# A nanobody against a HEAT repeat protein

Target, a HEAT repeat protein from Streptomycetaceae: MGRLVTMADDPDPRVRARAAELVGKFAHTHPGAATALRTCHAQDPSPAVRKKAGWYAPGGSIHERTRPRPPR

Starting nanobody, numbered sequentially along its chain: QVQLQESGGGLVQPGGSLRLSCAASGFTFGSSLMSWVRQAPGEGREWVSSIIVGEGITWYADSVKGRFTIARDNVKNTLYLLMDSLKSDDTAVYYCAKYDKYDDGNTTVYWGQGTQVTVSS

Predicted starting complex, target first:
């Protein structure tokens, strides 16, 4: 088993911000990812992490710009 | 072809433990988000836990946090859910699911057939 990191639990805000970015790539189709990003955007103690999570959360600039086409 | 097959369910008493497995094939395991989702009788599906497989980033529904652990084995292409301190409310069919990144343009979610977990006194 490789190393596991629970999202939002790492003491280093740079690790938490990277996790938000990676989770954000799945936020269009995975409700748990979207919810995690909304929580992170609202509650993370780091302003930088809140800002990045906000970009990837639904309604955020990256989220809206990367909206996938529906499958046929 | 994406294939997901759950196993490890069963009957257990409250306070007990189980380990679920999801054997995965037909896709690049390390590039995916995988989840456990459960469905109790007469209810909708409830998300339980997710992992970004390659990076090992995990997160959990509040109802299971501290009791359940999601894990994976990248050699065996297998997802796990380690369930401790089981309660009757955990009774459900447990499914594994696979998601892709947005930059592939693919929004299809792939599901296994499920494994039954029953927690009864």
């Amino acid at each position: 088993m490789g190393r596991l990191v629970t999202m939002a639990d790492d003491p280093d805000p740079r690790v938490r911000a990277r996790a938000a970015e990676l989770v954000g790539k799945f936020a269009h189709t995975h409700p748990g990812a979207a919810t995690a990003l909304r929580t992170c955007h609202a509650q993370d103690p780091s302003p930088a992490v809140r800002k990045k999570a906000g970009w990837y959360a639904p309604g955020g600039s990256i989220h809206e710009r990367t909206r996938p086409r529906p499958p046929r | 072809q994406v294939q997901l097959q759950e196993s490890g369910g069963g009957l257990v008493q409250p306070g007990g433990s189980l380990r679920l497995s999801c054997a995965a094939s037909g896709f690049t395991f390390g590039s995916s988000l995988m989840s456990w989702v459960r469905q109790a009788p007469g209810e909708g599906r409830e998300w339980v836990s997710s992992i970004i497989v390659g990076e090992g980033i995990t997160w959990y529904a509040d109802s299971v946090k501290g009791r359940f652990t999601i894990a994976r084995d990248n050699v065996k292409n297998t997802l796990y859910l380690l369930m401790d301190s089981l309660k009757s409310d955990d009774t459900a069919v447990y499914y594994c699911a696979k998601y892709d990144k947005y930059d592939d343009g693919n929004t299809t979610v792939y599901w296994g057939q499920g494994t039954q977990v029953t927690v009864s006194s």

All structures and binding outcomes here are computed estimates, and none has been measured.

## The binding loops

Is the binder mutation p.Gly105Ser expected to keep, gain or lose binding? Gly105, in CDR3, only grazes target Arg69.

Prediction: likely to lose binding, so the starting design remains the parent sequence. Serine finds no lasting partner, and binder Arg72 lets go of target Gly2. The loop may need glycine's flexibility.

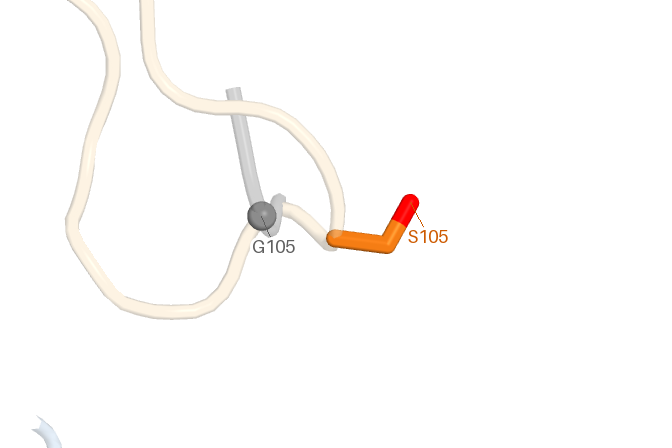
The site of p.Gly105Ser, with old in gray, new in orange, and target residues, blue in these close-ups, too distant to draw. Dashes in these pictures mark polar contacts in a single prediction; the text goes by what most predictions agree on, which may be fewer bonds.

Binder Ile52 rests against target Leu22, Val23 and Phe26, and binder Glu55 against that same leucine. Up, down or flat: binding after p.Ile52Asn with p.Glu55Asp?

Prediction: far down, and the pair is dropped. This candidate cannot be placed reliably on the target. Polar asparagine probably suits the greasy patch poorly, though the shorter aspartate may contribute.

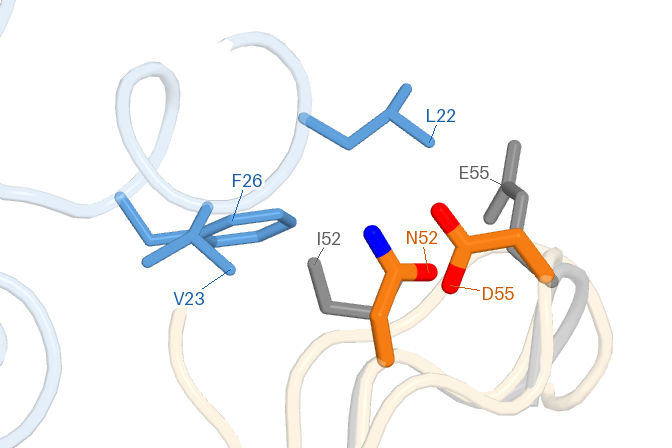
Mutations p.Ile52Asn and p.Glu55Asp, laid onto the parent's pose by target Leu22, Val23 and Phe26.

## The CDR2 strand and target His30

Binder Ser35 hydrogen-bonds to target His30. Binder Thr58 pairs backbones with target Val5 and Met7, and also hydrogen-bonds to Thr6 and the Val5 backbone. Briefly: p.Ser35Thr plus p.Thr58Ile, and binding?

Prediction: the pair improves it, giving a new parent sequence. Thr35 keeps the hydrogen bond and adds packing against His30. Ile58 retains the backbone pairing and trades side-chain hydrogen bonds for packing on target Leu4 and Thr6. The added nonpolar contact may outweigh contacts lost by binder Tyr60 and Arg72, but neither mutation can be credited alone.

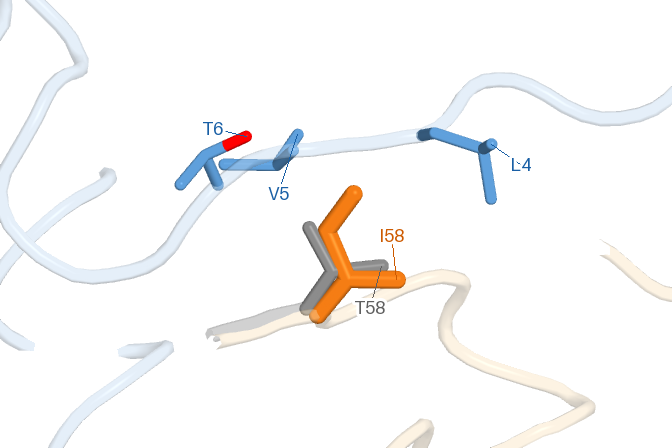
Mutation p.Thr58Ile beside target Leu4, Val5 and Thr6.

Binder Gly56 pairs its backbone with target Val5. In which direction does p.Gly56Phe push binding?

Prediction: nowhere much, so glycine stays. Phenylalanine keeps the pairing and reaches target Gly2 and Leu4, while binder Ile57 loses Val5. These changes may cancel.

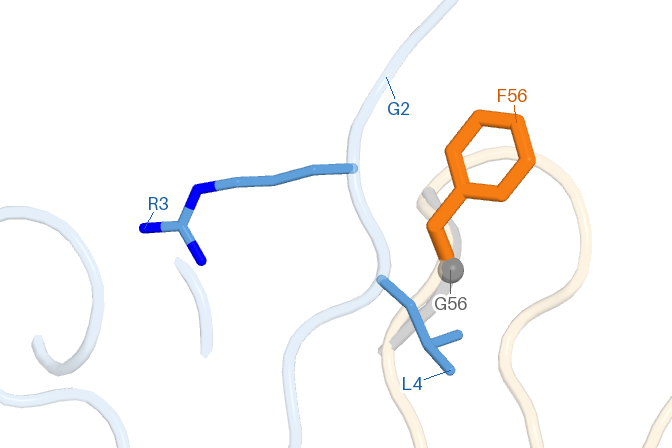
Mutation p.Gly56Phe beside target Gly2, Arg3 and Leu4.

Binder Glu55 touches target Leu22, and binder Ile58 lies along target Leu4 to Met7. Would we regret ordering p.Glu55Tyr with p.Ile58Glu?

Prediction: probably, since binding gets worse, and the parent sequence stands. Tyr55 still touches Leu22, but Glu58 loses the backbone pairing and only brushes Leu4 and Val5. A charge beside this largely nonpolar stretch is the likelier cause, though it is not tested alone.

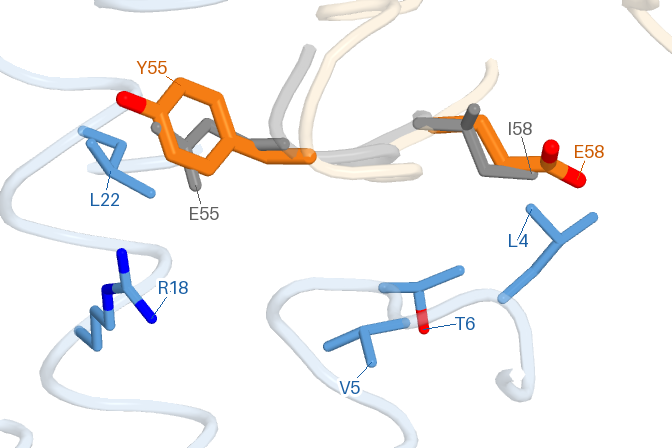
Mutations p.Ile58Glu and p.Glu55Tyr with target Leu4, Val5, Thr6, Arg18 and Leu22.

Over in CDR3, binder Asp100 skims target Phe26 and Thr29. True or false: would p.Asp100Thr boost affinity?

Prediction: false; affinity stays about level, and aspartate is retained. Threonine makes the same faint contacts, suggesting that this side chain contributes little.

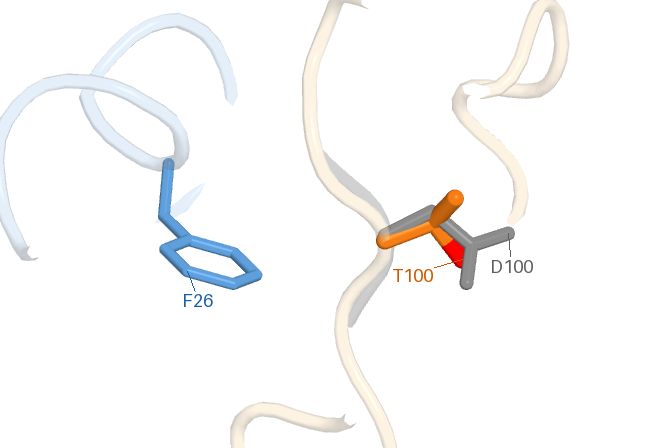
Mutation p.Asp100Thr near target Phe26.

Binder Thr35, in CDR1, both leans on target His30 and hydrogen-bonds to it. Should we expect p.Thr35Ala to keep, gain or lose binding?

Prediction: likely to gain binding, and this candidate becomes the parent sequence. Alanine hardly reaches His30, and binder Ile57 loses target Val5, so the contacts do not explain the gain. Perhaps a smaller neighbor lets the histidine settle better.

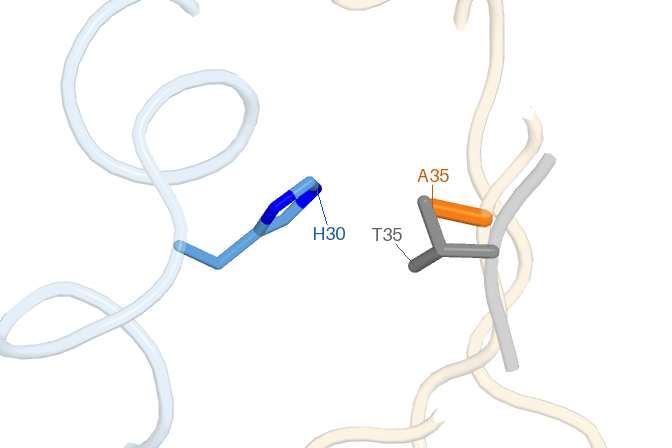
Mutation p.Thr35Ala beside target His30.

## CDR3 around target Lys25 and Phe26

Binder Asp100 grazes target Lys25, Phe26 and Thr29, while binder Lys101 lies against the first two. Up, down or flat: binding after p.Asp100Gly with p.Lys101Pro?

Prediction: roughly flat, and neither is kept. Glycine remains peripheral, and proline preserves both of lysine's contacts. Hydrocarbon packing may matter more here than positive charge.

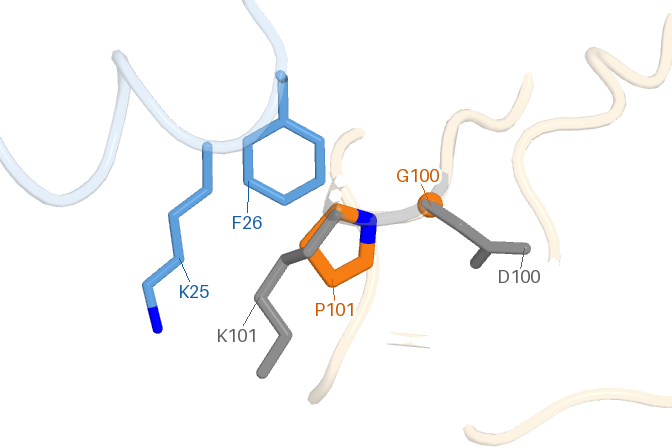
Mutations p.Lys101Pro and p.Asp100Gly with target Lys25 and Phe26.

Binder Ile58 packs against target Leu4 and Thr6, while binder Asp100 sits loosely by target Phe26. Briefly: p.Ile58Thr plus p.Asp100Trp, and binding?

Prediction: the pair impairs it and is discarded. Thr58 keeps the backbone pairing without the packing, and Trp100 gains no firm contact. Binder Ile52 also loses target Leu22, although binder Ile57 and Arg72 gain contacts. Lost packing is a plausible cause, but tryptophan's bulk cannot be excluded.

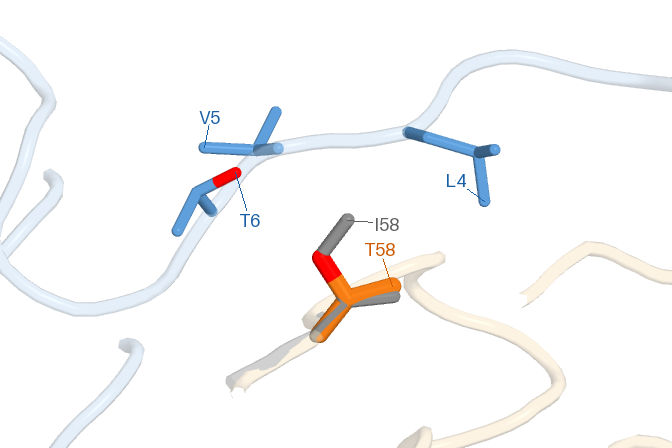
Mutation p.Ile58Thr beside target Leu4, Val5 and Thr6.

Binder Asp103 only just reaches target Lys25. In which direction does p.Asp103Glu push binding?

Prediction: upward, and the mutation joins the parent sequence. Glutamate lies against Lys25 and forms a salt bridge with it. Its extra methylene apparently brings the same negative charge within range.

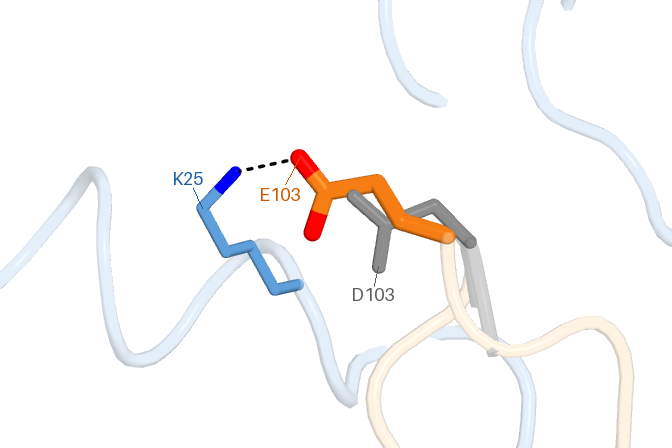
Mutation p.Asp103Glu beside target Lys25.

Binder Lys101 rests on target Lys25 and Phe26. Is p.Lys101Val an order we would regret?

Prediction: probably; binding gets much worse, so lysine stays. Valine holds only Phe26, and binder Tyr102 loses its backbone bond to Lys25 and its packing on target Lys25 and His28. A new hydrogen bond from binder Thr107 to target Thr29 does not compensate. Branching near the backbone may distort the loop.

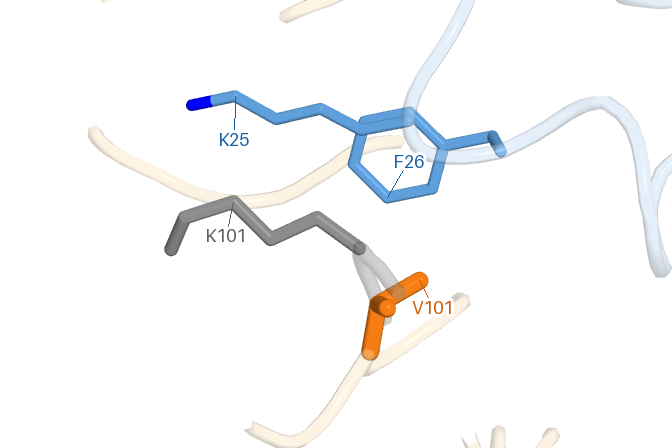
Mutation p.Lys101Val with target Lys25 and Phe26.

True or false: would p.Lys101Tyr, replacing that same binder lysine against target Lys25 and Phe26, boost affinity?

Prediction: false; affinity falls sharply, and the parent sequence is unchanged. Tyrosine also holds only Phe26. Binder Tyr102 again loses Lys25, and binder Tyr99 loses target Thr29. Unlike proline, both replacements seem to dislodge the next residue in the loop.

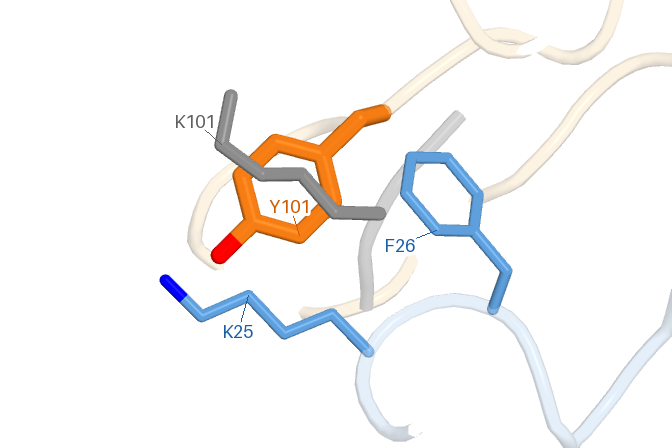
Mutation p.Lys101Tyr with target Lys25 and Phe26.

## Nonpolar and aromatic side chains of CDR2 and CDR3

Binder Ile57 contacts target Ala19 and Leu22. Is p.Ile57Val likely to keep, gain or lose binding?

Prediction: likely to keep it, though the mutation is not adopted. Valine retains Ala19 but loses Leu22, perhaps cheaply because binder Ile52 and Glu55 also cover that leucine.

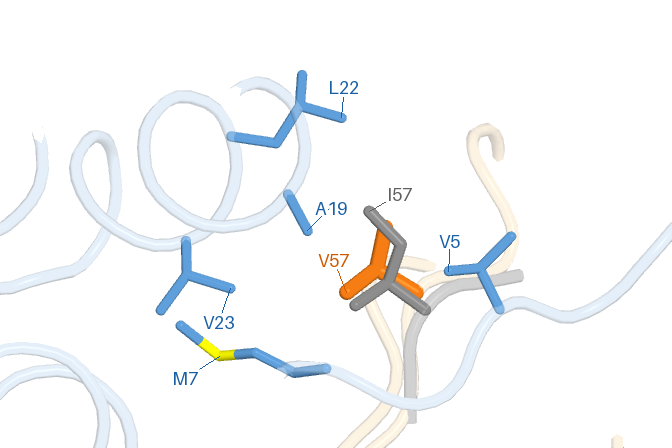
Mutation p.Ile57Val among target Val5, Met7, Ala19, Leu22 and Val23.

Binder Trp59 nestles among target Met7, Val23, Gly32, Ala33 and Ala36, hydrogen-bonding to the Gly32 backbone. Binder Tyr102 pairs backbones with target Lys25 and packs against it, His28 and Thr66. Up, down or flat: binding after p.Trp59Val with p.Tyr102Arg?

Prediction: steeply down, so both aromatics stay. Val59 reaches only Met7 and Ala36, and Arg102 has no stable partner. Losing either broad ring could be costly, and this candidate cannot separate them.

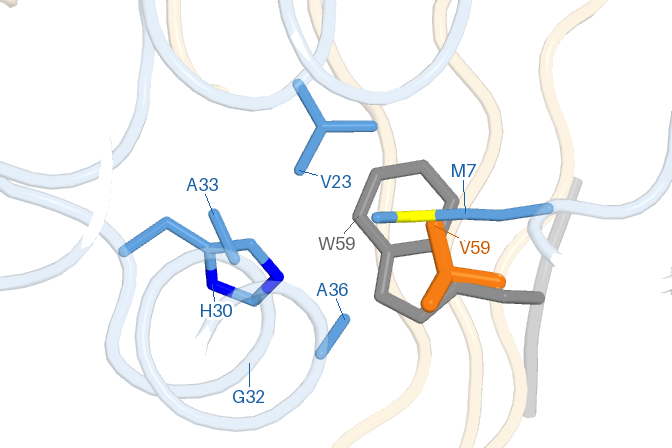
Mutation p.Trp59Val among target Met7, Val23, His30, Gly32, Ala33 and Ala36.

Binder Gly56 and Ile58 both pair backbones with target Val5, and Ile58 also with target Met7. Briefly: p.Gly56Leu plus p.Ile58Tyr, and binding?

Prediction: the pair impairs it and is set aside. Leu56 loses its backbone bond. Tyr58 packs against target Val5 and Thr6 and hydrogen-bonds to both, but loses Met7. Since phenylalanine is tolerated at position 56, size there is not the whole explanation, and the two mutations together may shift the strand.

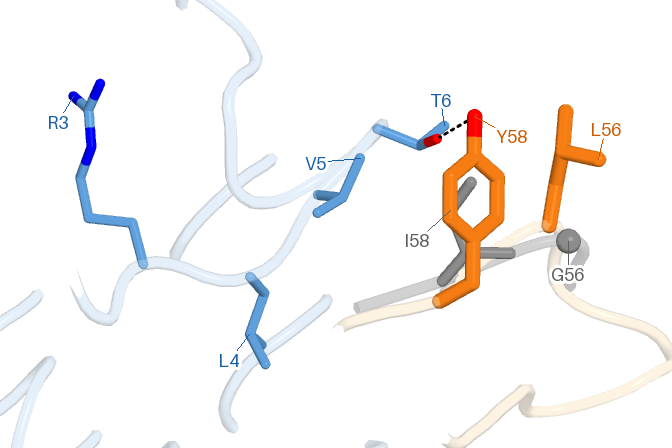
Mutations p.Ile58Tyr and p.Gly56Leu with target Arg3, Leu4, Val5 and Thr6.

Binder Tyr102 spans target Lys25, His28 and Thr66. In which direction does p.Tyr102Ala push binding?

Prediction: strongly downward, so tyrosine remains. Alanine makes no persistent contact, and binder Glu103 loses its salt bridge, although binder Lys101 gains a bond to the Lys25 backbone. The ring probably holds this part of CDR3 in place.

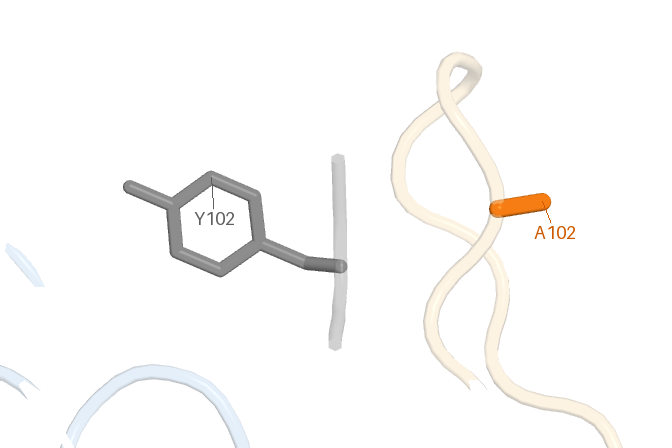
Mutation p.Tyr102Ala, with the parent laid onto the new pose and no target residue near enough to draw.

## The whole interface

The best design carries p.Ser35Ala, p.Thr58Ile and p.Asp103Glu. Its interface is confidently modelled, and it is predicted to bind far better than the starting nanobody.

Final sequence: QVQLQESGGGLVQPGGSLRLSCAASGFTFGSSLMAWVRQAPGEGREWVSSIIVGEGIIWYADSVKGRFTIARDNVKNTLYLLMDSLKSDDTAVYYCAKYDKYEDGNTTVYWGQGTQVTVSS

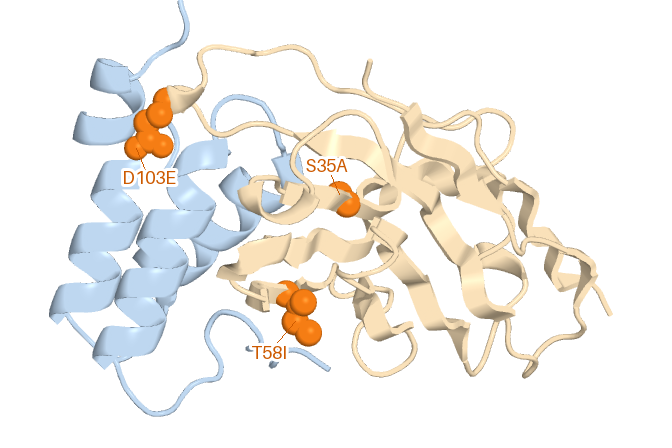
The final complex, with the target pale blue, the binder pale orange and the changed side chains as orange spheres.

In CDR2, the predictions favor backbone pairing from binder positions 56 and 58 to target Val5 and Met7. The favored side chains there are nonpolar, with isoleucine at 52 and 58 and tryptophan at 59, although the evidence for these comes from paired mutations. Near target His30, small alanine is preferred to threonine at binder position 35.

In CDR3, they favor aromatic Tyr102, a glutamate at 103 long enough to reach target Lys25, and a residue at 101, such as lysine, that packs against both target Lys25 and Phe26. They argue against valine or tyrosine at 101, removing the ring at 102 and serine at 105, and more tentatively against polar residues at 52 or 58.